# Antibody substitutions against a SnoaL-like protein

The target was a SnoaL-like protein from Panacagrimonas: MKDLVALSNRIVAAYNAKDFDTLKSLVHPDLDFSHVNRGFSYSKRDDLIAVLQMFAGELMPDRQMGKLERSVVDGDVIVRVASWGGTARADIPGFGSAGDRIGITICSILRFDDAGLLVEWKDFG

The starting antibody Fv, numbered sequentially along each chain, was: VH: QVQLKESGPGLVQPSQTLSLTCTVSGFSPTISSDNWVRQATGRGLEWMGGVLGSTVPHYNSALKSRLTITRDTSKSQVFLKMHSLQSEDTATYYCARADFYGLQPLNYFPAWGQGTTVTVSS VL: DIQMTQSPASLSASLGETVTIECRASEDIRNKLAWYQQKPGKSPQLLIYNANTLETGVPSRFSGSGSGTQYSLKINSLQSEDVASYFCQHYFSLPVTFGGGTKLELK

All structures and effects on binding here were computed rather than measured, with each verdict resting on how a structure prediction model rated the interface.

## The heavy-chain loops facing Met54 and Phe40

The first mutant had serine in place of H:Gly53, in CDR-H2 (H: and L: mark the antibody's heavy and light chains, and target residues have no prefix). The modelled interaction got weaker. Glycine had only grazed Met54 and Glu58, and the serine mutant could not be placed reliably on the target. The loop may need glycine's small size or backbone freedom.

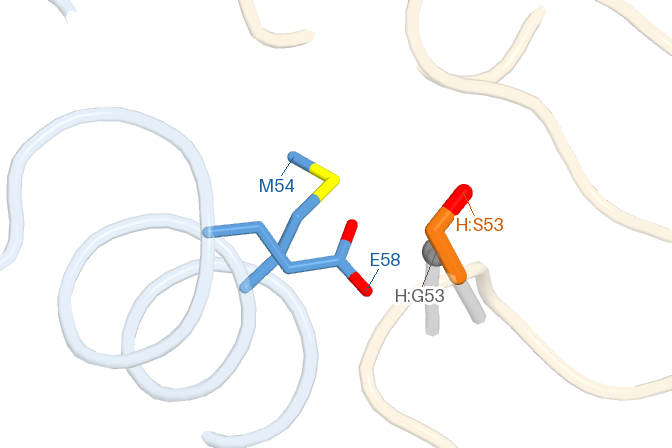
Serine in place of H:Gly53, with the old residue in gray, the new one in orange and the target's Met54 and Glu58 in blue. Here and below, any dashes link polar atoms that lie close in one sampled model; some don't hold up in repeat predictions, and the text doesn't count them.

Glutamate in place of the neighboring H:Leu52 came out behind in the prediction. Leucine had rested against Met54, whereas glutamate gave no trustworthy model of the complex. A carboxylate is costly to bury and probably suited this nonpolar spot poorly.

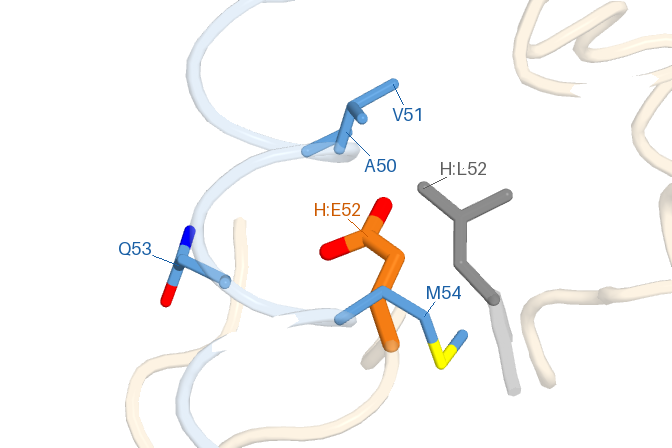
Glutamate in place of H:Leu52, with target residues Ala50, Val51, Gln53 and Met54.

With tryptophan in place of H:Gly102, in CDR-H3, predicted binding weakened. Glycine had made only glancing contact with Phe40, and the mutant's position on the target was uncertain. The bulky indole may have been too large for the space.

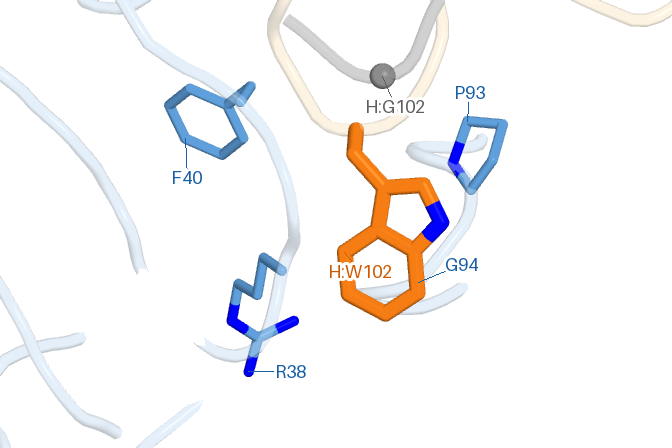
Tryptophan in place of H:Gly102, with target residues Arg38, Phe40, Pro93 and Gly94.

## CDR-L3 and the region around Asp47

Leucine in place of L:Phe92 made the modelled interaction much stronger than the starting design's. Phenylalanine had made no consistent target contact, and leucine only brushed Ser43, so direct contact explained little. Elsewhere, H:Leu52 now packed against Val51, H:Gln104 met Phe40, and L:Leu94 formed a backbone hydrogen bond to Asp47. The smaller side chain may have let loops from both chains settle better on the target. This mutant became the best design so far.

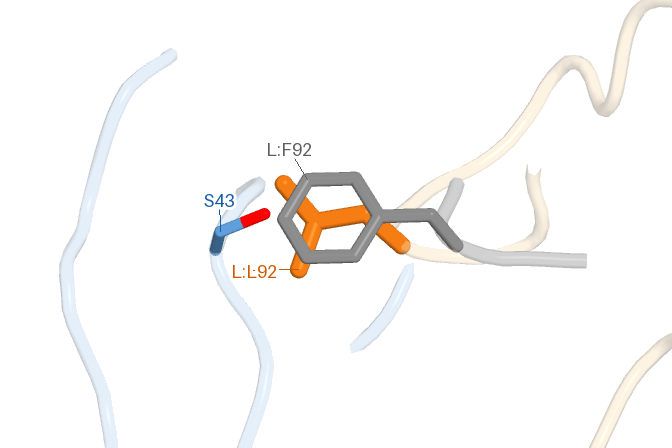
Leucine in place of L:Phe92, with the target's Ser43.

On that background, arginine in place of L:Leu94 came out ahead in the prediction. Leucine had lain against Asp47 and made a backbone hydrogen bond to it. Arginine instead formed a salt bridge with Asp47 and a hydrogen bond to the backbone of Asp46, while H:Thr55 gained packing against Glu58. A positive side chain was a plausible match for this acidic patch, though one comparison could not show that charge was responsible. The best design so far now carried both light-chain substitutions.

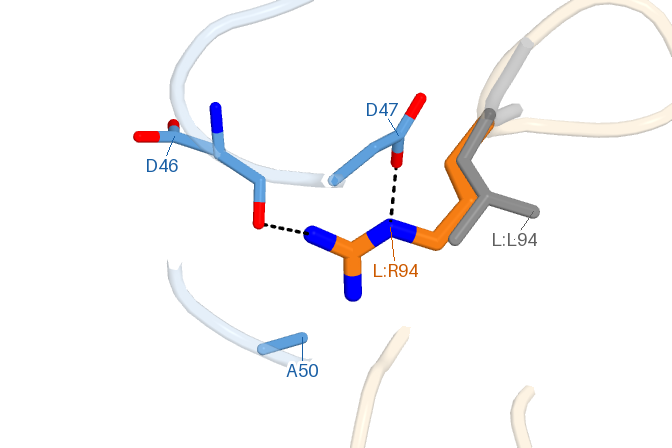
Arginine in place of L:Leu94, with target residues Asp46, Asp47 and Ala50.

## The hydrophobic patch at Met54

Glutamine in place of H:Phe100, in CDR-H3, fell far behind the best design so far in the prediction. The aromatic ring had packed against Met54, but glutamine found no lasting partner, and H:Gln104 lost a hydrogen bond to the backbone of Ser41. New contacts from H:Leu52 to Met54, H:Ser54 to Glu58 and H:Pro105 to Tyr42 did not compensate. Methionine pairs well with aromatic rings, and a flexible polar amide was probably a poor replacement for that surface.

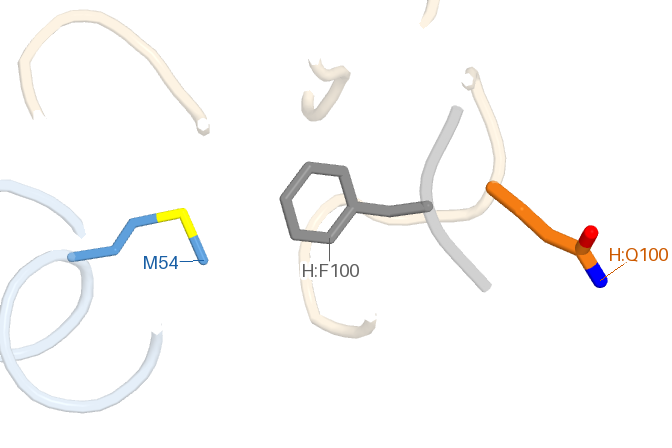
Glutamine in place of H:Phe100, with the target's Met54.

The next mutant put threonine in place of H:Ile31, in CDR-H1, and the modelled interaction became much weaker. Isoleucine had spanned Met54 and Leu59, while threonine reached only Leu59. H:Thr55 also stopped packing against Glu58. Threonine branches like isoleucine but is shorter and more polar, so this result again suggested that Met54 needed nonpolar cover.

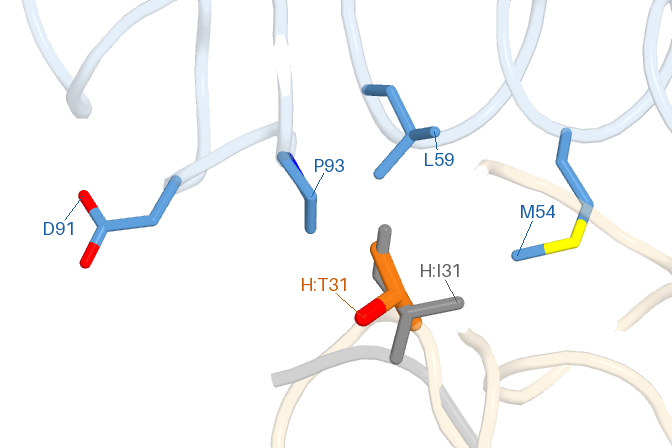
Threonine in place of H:Ile31, with target residues Met54, Leu59, Asp91 and Pro93.

## CDR-H2 along the helix carrying Glu58

Valine in place of H:Thr55 weakened predicted binding sharply. Threonine had engaged Glu58 through packing, a backbone hydrogen bond and a side-chain hydrogen bond. Valine, nearly the same shape but with a methyl for the hydroxyl, kept the packing and the backbone bond. That pointed to the hydroxyl's bond as the important loss, which a new hydrogen bond from H:Ser54 to Glu58 did not offset.

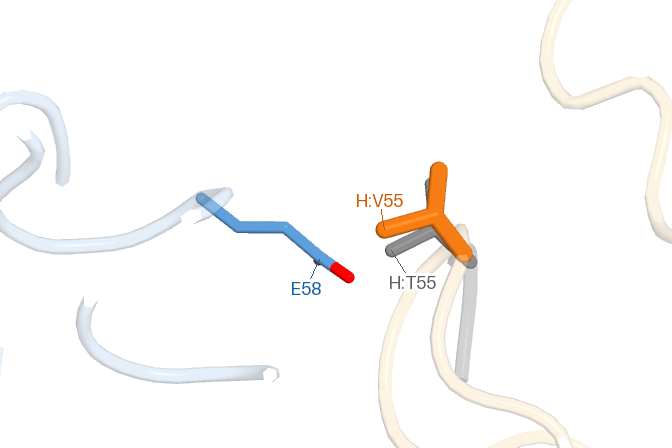
Valine in place of H:Thr55, with the target's Glu58.

A mutant with aspartate in place of H:Thr55 also came out behind in the prediction. None of threonine's contacts with Glu58 persisted at this position, although H:Ser54 again picked up a hydrogen bond there. Polarity alone was apparently not enough: aspartate normally cannot donate a side-chain hydrogen bond, and its charge would be expected to repel the glutamate.

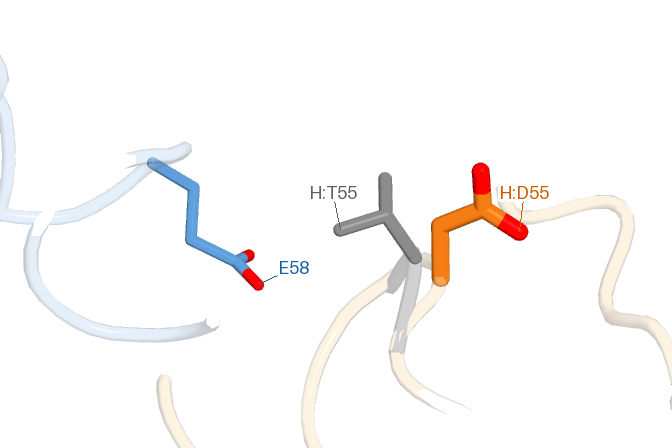
Aspartate in place of H:Thr55, with the target's Glu58.

With tyrosine in place of H:Ser54, the modelled interaction got weaker. Tyrosine kept serine's backbone hydrogen bond to Glu58 and added packing against it, while H:Thr55 lost its own packing there. The ring may have crowded its neighbor, so an added contact at the mutated position did not mean a better interface.

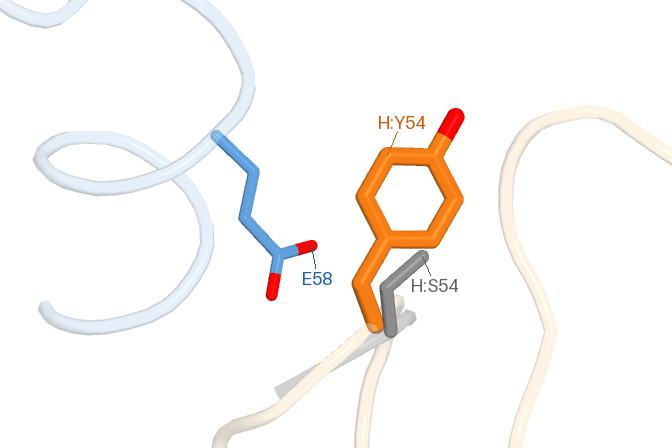
Tyrosine in place of H:Ser54, with the target's Glu58.

Isoleucine in place of H:Val56 trailed the best design so far in the prediction. Both side chains sat against Ala50, Gln53 and Met54, and the only contact lost was the packing of H:Thr55 against Glu58. The extra carbon may have nudged the loop, but the contacts did not clearly explain the result.

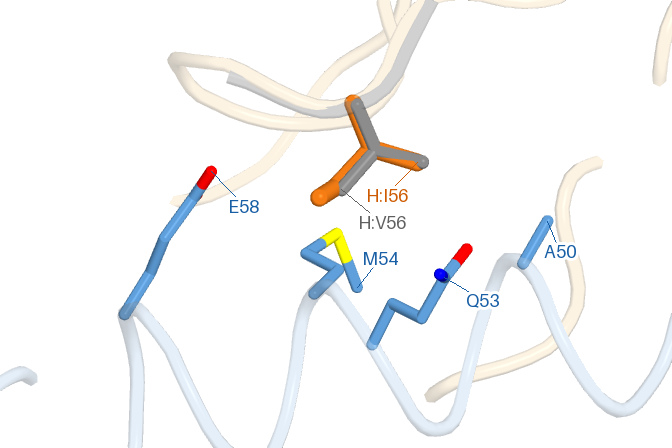
Isoleucine in place of H:Val56, with target residues Ala50, Gln53, Met54 and Glu58.

## The acidic sites at Asp47 and Glu58

Lysine in place of L:Arg94 left predicted binding about the same, so arginine stayed. A backbone hydrogen bond to Asp47 replaced the salt bridge and the bond to Asp46. H:His58 gained packing against Asp47, and H:Thr55 lost its packing against Glu58. Neither the salt bridge nor that threonine packing looked indispensable.

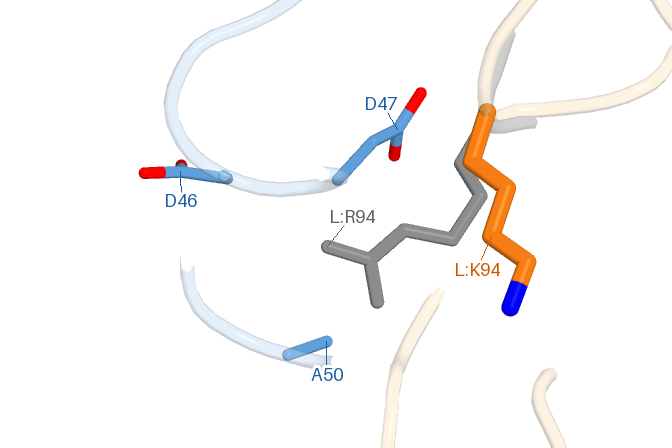
Lysine in place of L:Arg94, with target residues Asp46, Asp47 and Ala50.

Phenylalanine in place of L:Arg94 came out roughly level in the prediction and was not carried forward. It traded arginine's contacts for packing against Asp47 and a backbone hydrogen bond to it. That an uncharged ring did as well argued against charge as the source of the earlier gain. Leucine had made the same kinds of contact as phenylalanine, so the contacts did not explain why it had fared worse.

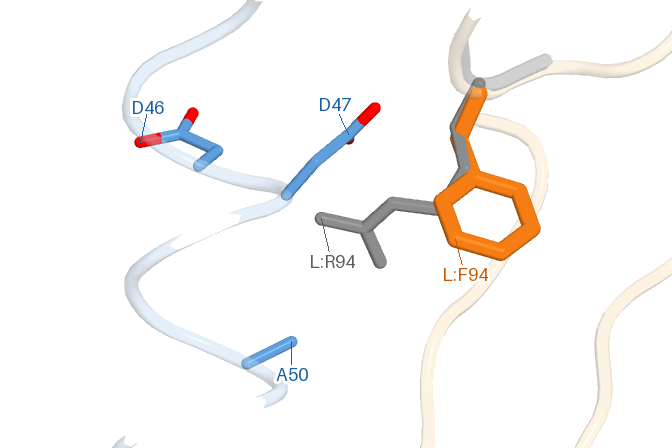
Phenylalanine in place of L:Arg94, with target residues Asp46, Asp47 and Ala50.

Alanine in place of H:Thr55 made the modelled interaction weaker. Threonine's hydrogen bonds and packing dwindled to a faint touch on Glu58, and H:Ser54 once more gained a hydrogen bond without making up the difference. Every replacement at this position had removed the hydroxyl, the likeliest shared cause. Why valine cost the most while keeping more contacts remained unexplained.

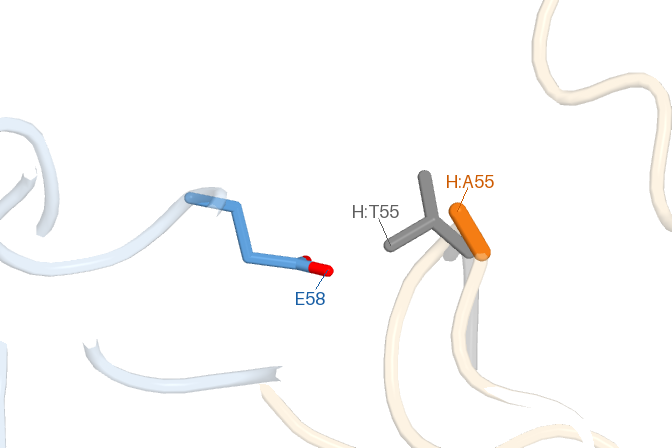
Alanine in place of H:Thr55, with the target's Glu58.

With histidine in place of L:Arg94, the prediction was essentially unchanged, and arginine was retained. Histidine lacked the salt bridge and the bond to Asp46, but it lay against Asp47 and made both backbone and side-chain hydrogen bonds to it. H:Thr55 lost its packing against Glu58 at no evident cost. This part of the target appeared to accept quite different partners.

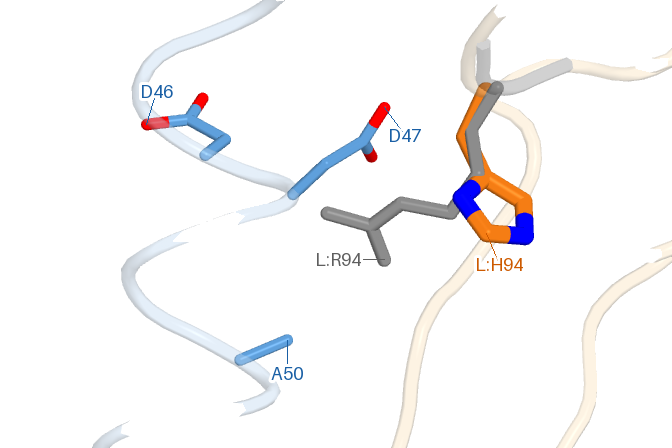
Histidine in place of L:Arg94, with target residues Asp46, Asp47 and Ala50.

## The whole interface

The best design overall had leucine in place of L:Phe92 and arginine in place of L:Leu94, with the heavy chain unchanged. It came out far ahead of the starting design in the prediction, and confidence in its modelled interface was moderate.

Its sequence was: VH: QVQLKESGPGLVQPSQTLSLTCTVSGFSPTISSDNWVRQATGRGLEWMGGVLGSTVPHYNSALKSRLTITRDTSKSQVFLKMHSLQSEDTATYYCARADFYGLQPLNYFPAWGQGTTVTVSS VL: DIQMTQSPASLSASLGETVTIECRASEDIRNKLAWYQQKPGKSPQLLIYNANTLETGVPSRFSGSGSGTQYSLKINSLQSEDVASYFCQHYLSRPVTFGGGTKLELK

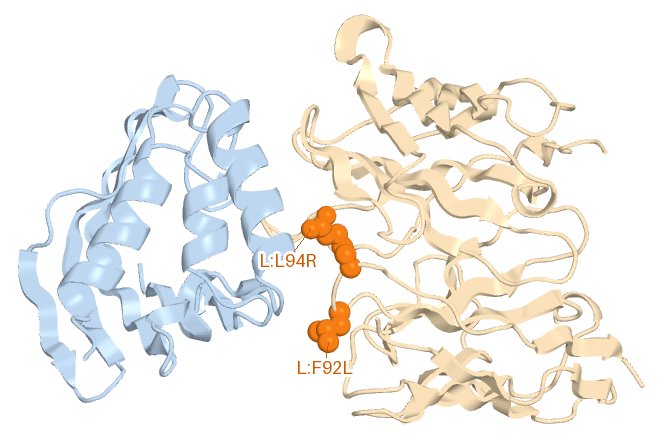
The final complex, with the target in pale blue, the antibody in pale orange and the substituted L:Leu92 and L:Arg94 side chains as orange spheres.

The predictions favored nonpolar cover for the target helix around Met54: an aromatic ring at H:Phe100, a long enough aliphatic side chain at H:Ile31, a compact one at H:Val56, and H:Leu52, which ended up against Ala50. At Glu58, they favored a small hydroxyl donor at H:Thr55, with the small H:Ser54 beside it.

CDR-H3 supplied further contacts whose side-chain preferences went untested. H:Leu103 nestled against Phe40, Phe55 and Phe95 and made a backbone hydrogen bond to Tyr42. H:Gln104 engaged Phe40 and the Ser41 backbone, and H:Pro105 rested on Val51.

In the light chain, the predictions strongly preferred L:Leu92 to phenylalanine, probably for indirect reasons. Opposite Asp47, they preferred L:Arg94 to leucine, with lysine, phenylalanine and histidine about as good as arginine. They disfavored polar replacements around Met54, loss of the H:Thr55 hydroxyl, extra bulk at H:Ser54 or H:Val56, serine in place of H:Gly53 and tryptophan in place of H:Gly102.